Designing a nanobody against a Streptomyces carrier domain-containing protein

The target is a carrier domain-containing protein from Streptomyces, or possibly one domain of it: MEYLGATVEELRELPPHEFRKAVEALVAQEFRTALYMTEDEELPLDVGFFDLGLTSLRLSDIKQVLETRLQQEIDIAVLFRRPTVGQLIDYLSGE

The starting nanobody, numbered sequentially rather than by an antibody scheme, is: EVQLVESGGGLVQAGGSLRLSCVASGIILGEELMAWYRQPPGNERDWVATIDGDDTRYADSVKGRFTVSRDNAKNTLYLQMNSLEPEDTATYYCWDIDKEIWGQGTLVTVSS

All structures and effects on binding described here are computed predictions, not laboratory measurements.

The first candidate carries I28D in CDR1, Y58K in CDR2, and D98E and E100Q in CDR3. The binder's Ile28 and Tyr58 make no lasting contact, Asp98 forms a salt bridge with target Arg81, and Glu100 grazes target Ile76. Is binding preserved?

Result: Preserved and improved, by prediction, so this becomes the parent sequence. The longer Glu98 keeps the salt bridge and reaches target Ala77, though it also nears the like charge of Asp75. Binder Asp60 gains a backbone hydrogen bond to target Asp51, while binder Leu33 and Ile97 lose some packing. No single change can take the credit.

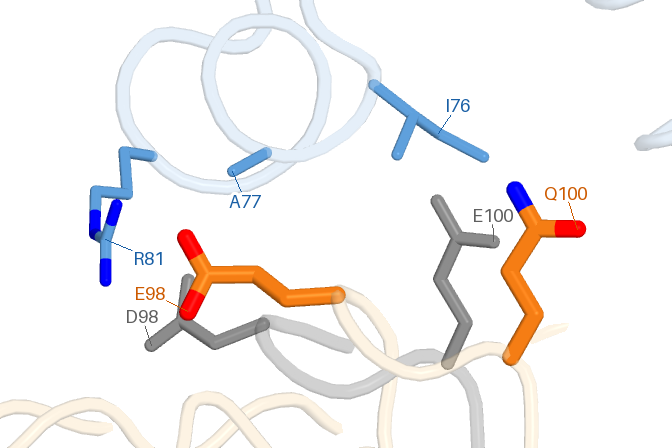
D98E and E100Q are shown with old side chains gray, new ones orange, and target Ile76, Ala77 and Arg81 blue. In every panel, a dashed line is a polar contact in that particular model; the text goes by what most predictions agree on, which may be fewer bonds.

In CDR2, Arg57 rests on target Pro83 and Ala59 brushes target Asp51. In CDR3, Glu98 pairs with target Arg81 and Gln100 skims Ile76. Do R57T, A59S, E98D and Q100S together raise binding?

Result: They don't; they sharply lower predicted binding. The nanobody cannot be placed reliably on the target, so there are no new contacts to explain the loss.

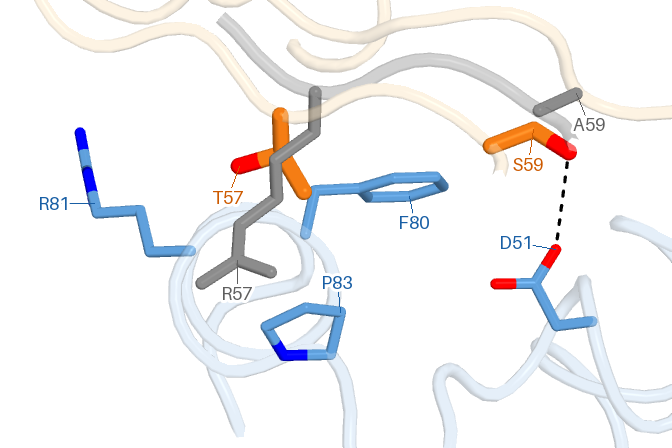
R57T and A59S appear with target Asp51, Phe80, Arg81 and Pro83.

Asp52, in the binder's CDR2, lies against target Arg81 and forms a salt bridge with it. Does the D52E candidate bind less well than the parent sequence?

Result: No, it is expected to bind about as well, and the parent sequence stays. Glutamate keeps both interactions, suggesting room for an acid of either length.

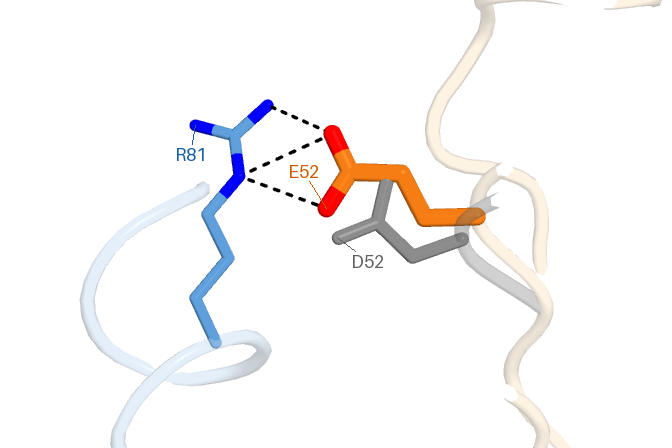
D52E is shown beside target Arg81.

Binder Glu98 touches target Ala77 and pairs with Arg81, but sits near the negative Asp75. Would the nanobody bind better or worse after E98L?

Result: Worse, the prediction says. Leucine keeps the Ala77 contact but has no charge. In this setting, losing the salt bridge seems to cost more than removing the repulsion gains.

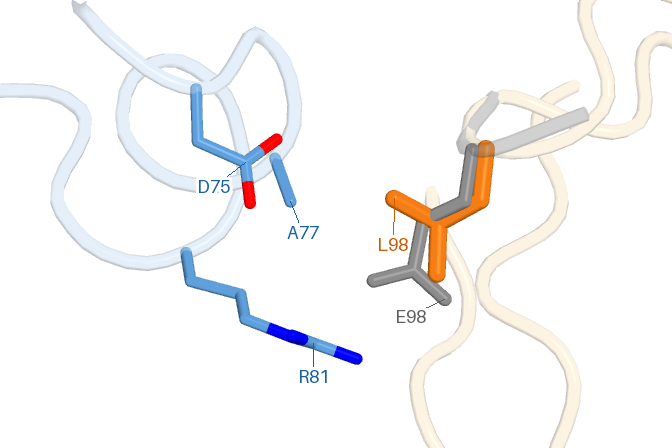
E98L appears among target Asp75, Ala77 and Arg81.

D52Y puts an aromatic ring in place of the CDR2 acid that pairs with target Arg81. Would that be a step backward?

Result: Yes, modelled binding worsens greatly. Tyr52 still leans on Arg81, but without a salt bridge. Binder Leu33 shifts from target Arg81 to Phe80, and binder Asp60 lets go of target Asp51. Packing apparently cannot replace the charge.

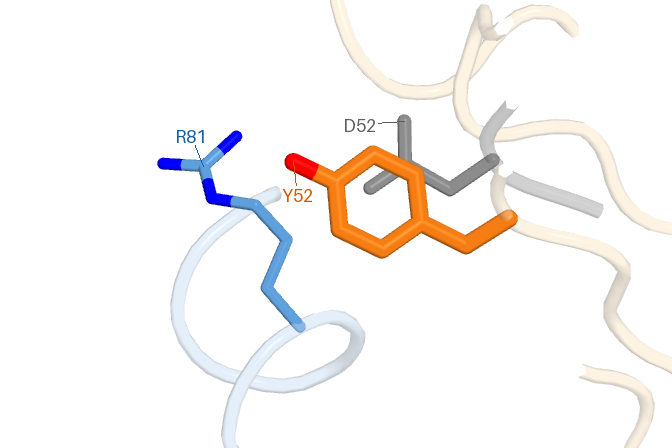
D52Y is drawn with target Arg81.

Leu33 in CDR1 touches target Ala77 and Arg81, Trp95 in CDR3 covers target Ile76 and Phe80, and binder Asp52 and Glu98 both pair with Arg81. What happens when the binder carries L33S, D52N, W95L and E98L?

Result: Predicted binding deteriorates severely, and no dependable complex emerges. Removing both acids while shrinking two hydrophobic side chains is a plausible cause, though the effects cannot be separated.

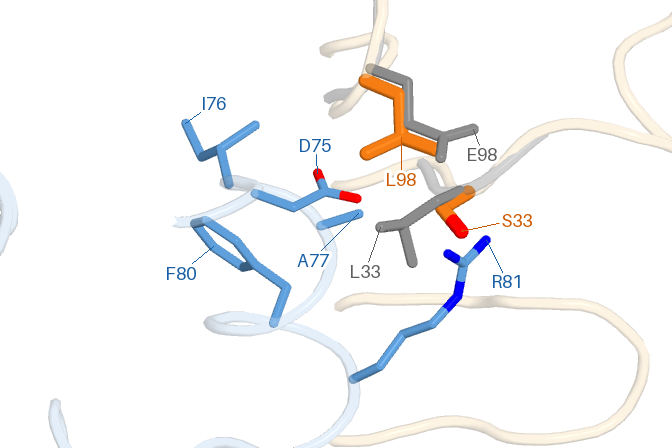
E98L and L33S are laid onto the parent's pose, near target Asp75, Ile76, Ala77, Phe80 and Arg81.

The binder's Thr50, in CDR2, only just reaches target Phe80. Is binding preserved in the T50I candidate?

Result: No, it is predicted to fall. Ile50 presses on Phe80, and binder Tyr37 and Asp46 gain contacts with target Ser56. However, Tyr37 leaves Phe80, binder Arg57 leaves target Pro83, and binder Asp60 loses its hydrogen bond to target Asp51. The bulkier side chain may gain its own contact by shifting the rest of the interface.

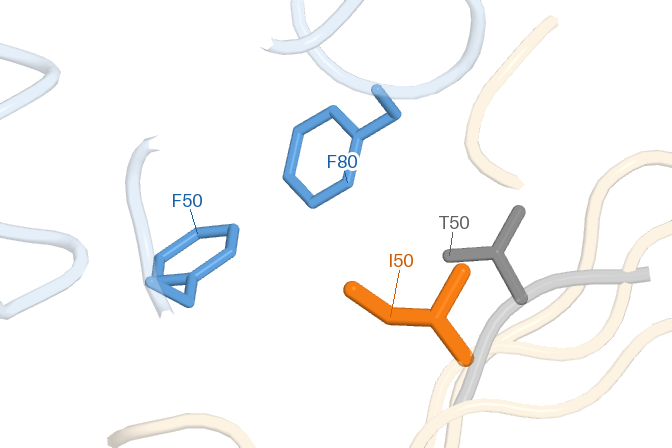
T50I appears with target Phe50 and Phe80.

Binder Thr50 and Ala59 lightly touch target Phe80 and Asp51, respectively. Binder Arg57 meets target Pro83, and Ile97 in CDR3 lies against target Ile76 and Phe80. Do T50S, R57T, A59G and I97L raise binding?

Result: They don't; computed binding drops steeply, and the binder's position becomes uncertain. Trimming CDR2 while reshaping a CDR3 contact may spoil the fit.

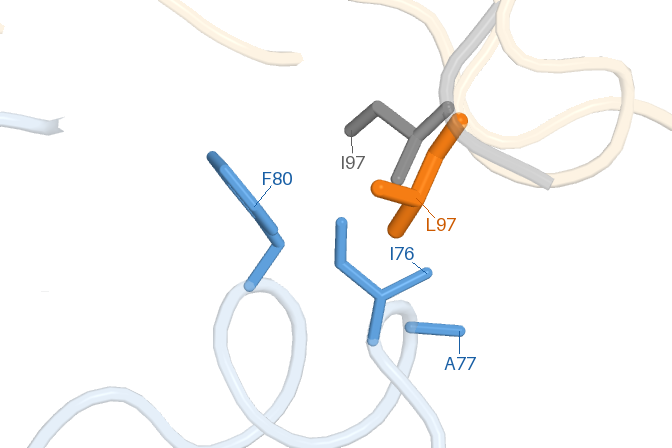
I97L is overlaid on the parent's pose, with target Ile76, Ala77 and Phe80.

D52G removes the CDR2 side chain that pairs with target Arg81. Does this candidate bind less well than the parent sequence?

Result: Yes, far less well in the prediction. Gly52 makes no stable contact with the target. Since a tiny residue fares badly, as a large one does, the missing acid is the likely common cause.

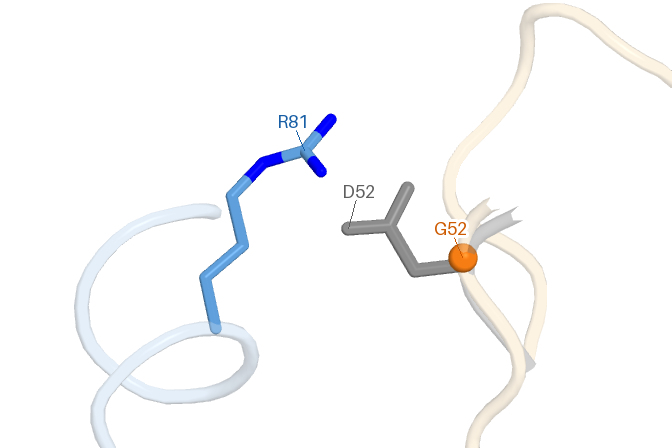
D52G is shown near target Arg81.

Gln100 in CDR3 sits at the fringe of the interface, in glancing contact with target Ile76. Would the nanobody bind better or worse after Q100M?

Result: Worse, as modelled. Although methionine is hydrophobic, it settles on neither Ile76 nor any other target residue. So small a difference in contacts does not explain the decline.

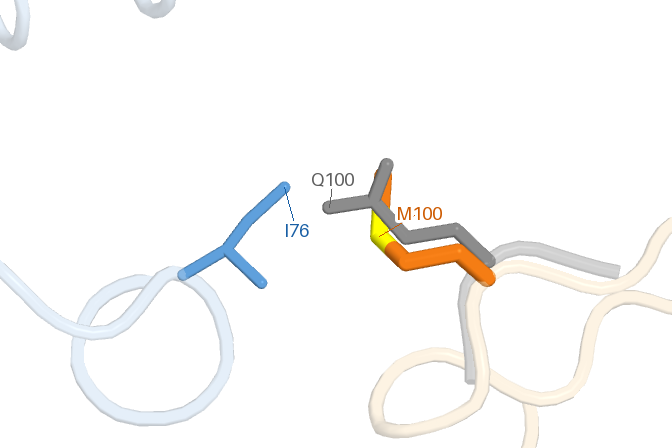
Q100M is drawn with target Ile76.

Leucine has roughly the branched shape of binder Asp52, the partner of target Arg81, but is nonpolar. Would D52L be a step backward?

Result: Yes, predicted binding worsens dramatically, with no trustworthy placement of the binder. Of the single changes tried here, only glutamate holds level, which points to charge mattering more than shape.

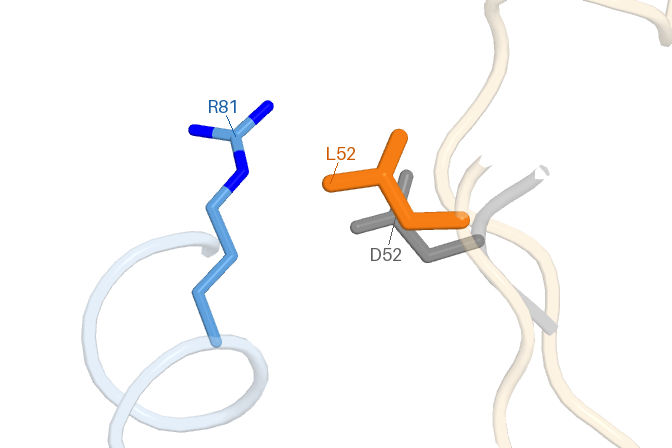
D52L appears beside target Arg81.

Leu33 in CDR1 nestles against target Ala77 and Arg81. What happens to binding when the binder carries L33F?

Result: Binding is expected to deteriorate. Phe33 keeps both contacts and adds target Phe80, but binder Asp52 loses its packing against Arg81, and binder Ile97 slides from target Ile76 to Ala77. The ring may crowd neighbours whose contacts are worth more.

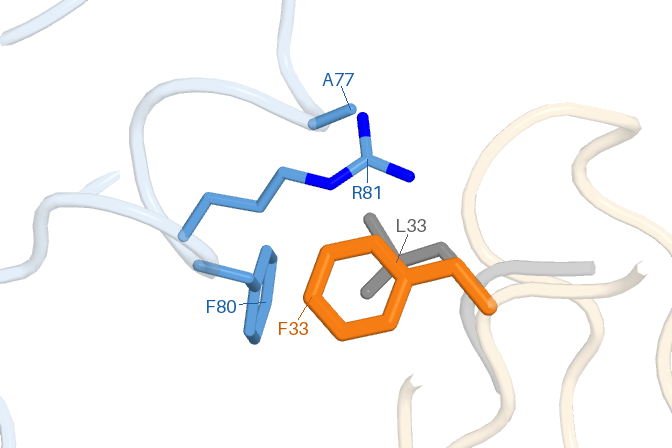
L33F is shown with target Ala77, Phe80 and Arg81.

The small Ala59 in CDR2 makes only faint contact with target Asp51. Is binding preserved in the A59H candidate?

Result: Preserved and improved, according to the prediction, and this becomes the parent sequence. His59 lies against target Phe50 and hydrogen bonds to its backbone. A polar ring seems to suit this spot because it offers both a flat surface and a bonding group beyond alanine's reach.

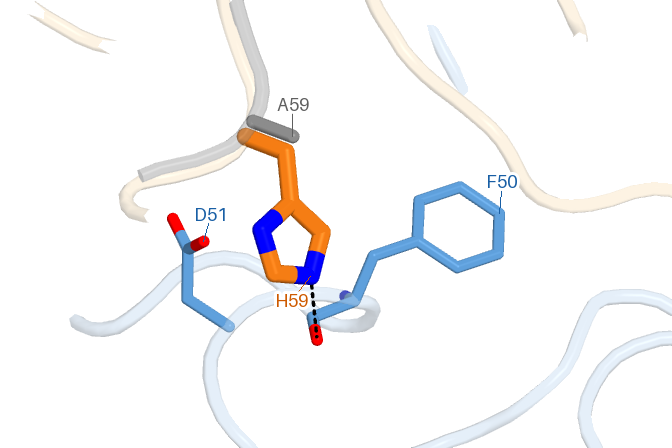
A59H appears with target Phe50 and Asp51.

Binder Leu33 contacts target Ala77 and Arg81, binder Thr50 and Lys58 graze target Phe80 and Asp51 respectively, and His59 holds target Phe50. Do L33I, T50L, K58H and H59G raise binding?

Result: They don't; predicted binding is much lower, and no reliable arrangement is found. Losing the histidine and enlarging binder position 50 are both suspects, given the earlier single changes, but neither is isolated here.

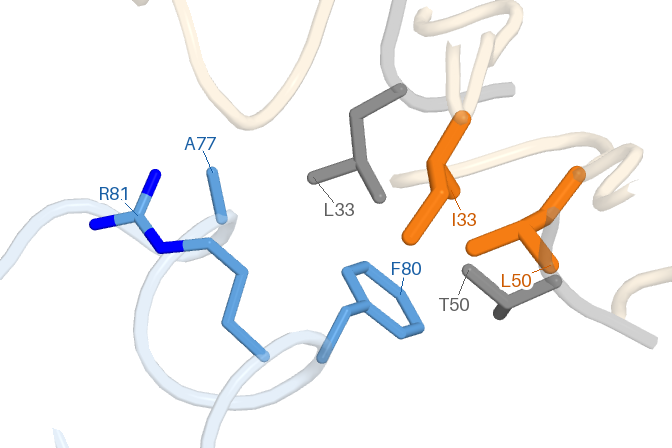
L33I and T50L are drawn with target Ala77, Phe80 and Arg81.

Binder Asp52 and Glu98 pair with target Arg81, while Arg57 rests on target Pro83 and Ile97 on target Ile76 and Phe80. Does a candidate with D52Y, R57D, I97L and E98D bind less well than the parent sequence?

Result: Yes, much less well by prediction, and its pose is too uncertain to read. D52Y is very damaging alone and could account for this, so little can be learned about the other changes.

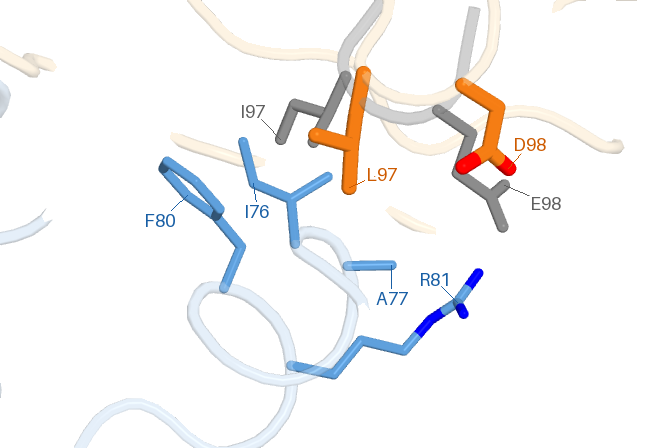
I97L and E98D are laid onto the parent's pose, beside target Ile76, Ala77, Phe80 and Arg81.

The long, positively charged Arg57 in CDR2 leans on target Pro83. Would R57V be a step backward?

Result: No, it is a predicted step forward and gives the new parent sequence. Val57 keeps the Pro83 contact, and framework Trp47 joins it there. Binder Thr50 now sits against target Phe80 and hydrogen bonds to its backbone, although binder Glu98 loses its salt bridge to Arg81. A compact nonpolar side chain probably suits the proline ring and lets nearby residues settle closer.

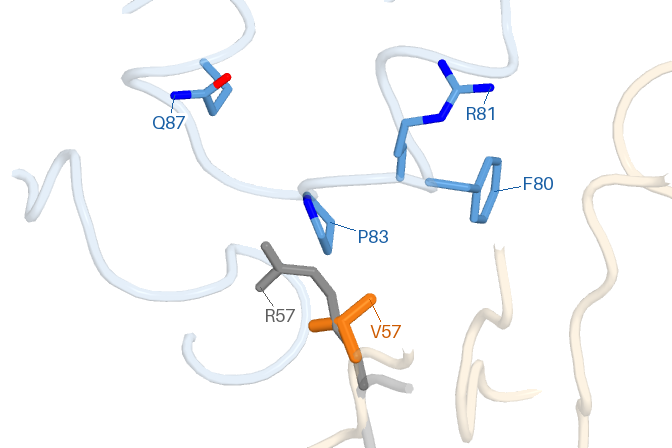
R57V is shown with target Phe80, Arg81, Pro83 and Gln87.

In this parent sequence, binder Asp52 still pairs with target Arg81, now without help from Glu98. What happens to binding with D52E?

Result: Modelled binding stays about level, and the change is not kept. Glu52 again preserves the packing and the salt bridge, supporting the idea that either acid serves.

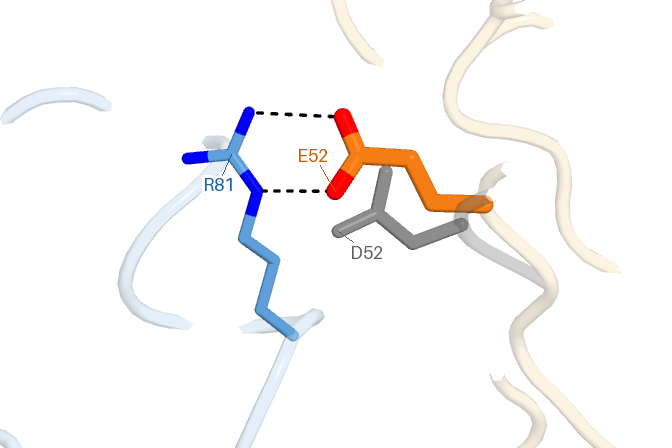
D52E is drawn next to target Arg81.

Binder Leu33 touches target Ala77, and Gly53 in CDR2 has no regular partner. Binder His59 hydrogen bonds to target Phe50 and Asp51, while Ile97 covers target Ile76 and Phe80. Is binding preserved with L33F, G53D, H59A and I97V?

Result: No, predicted binding is greatly reduced, with no convincing docked structure. The candidate repeats the unfavorable L33F and undoes the favorable A59H, which may both contribute, though the other changes could matter too.

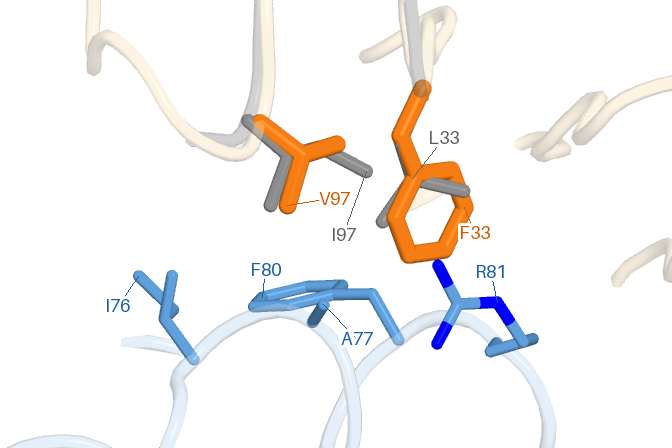
L33F and I97V are overlaid on the parent's pose, with target Ile76, Ala77, Phe80 and Arg81.

The best design overall carries I28D, R57V, Y58K, A59H, D98E and E100Q. Its interface is modelled with confidence, and it is predicted to bind far better than the starting nanobody.

Its sequence is: EVQLVESGGGLVQAGGSLRLSCVASGIDLGEELMAWYRQPPGNERDWVATIDGDDTVKHDSVKGRFTVSRDNAKNTLYLQMNSLEPEDTATYYCWDIEKQIWGQGTLVTVSS

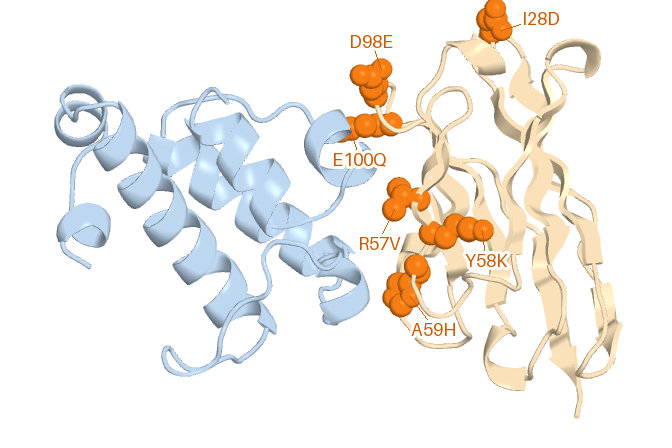
The whole final complex is shown with the target pale blue, the binder pale orange, and side chains that differ from the start as orange spheres.

What, then, does this target want from a binder? The predictions most clearly favor an acid at binder position 52, either aspartate or glutamate, to pair with target Arg81. They also prefer glutamate to leucine at position 98, although the best design does without that salt bridge.

Around the target's hydrophobic Ile76, Ala77 and Phe80, the favored design keeps Leu33, Trp95 and Ile97, though the last two are only ever changed alongside others. Its small, polar Thr50 bonds to the backbone of target Phe80. The predictions further favor a compact valine at 57 against target Pro83 and a histidine at 59 against target Phe50 and Asp51. Framework Tyr37, Glu44, Trp47 and Asp60 complete the modelled interface, but their importance is untested.

The predictions argue against an uncharged residue at binder position 52, extra bulk such as phenylalanine at 33 or isoleucine at 50, and methionine at 100. Changing several interface residues at once usually fares badly here, and a new contact should always be weighed against what its neighbours lose.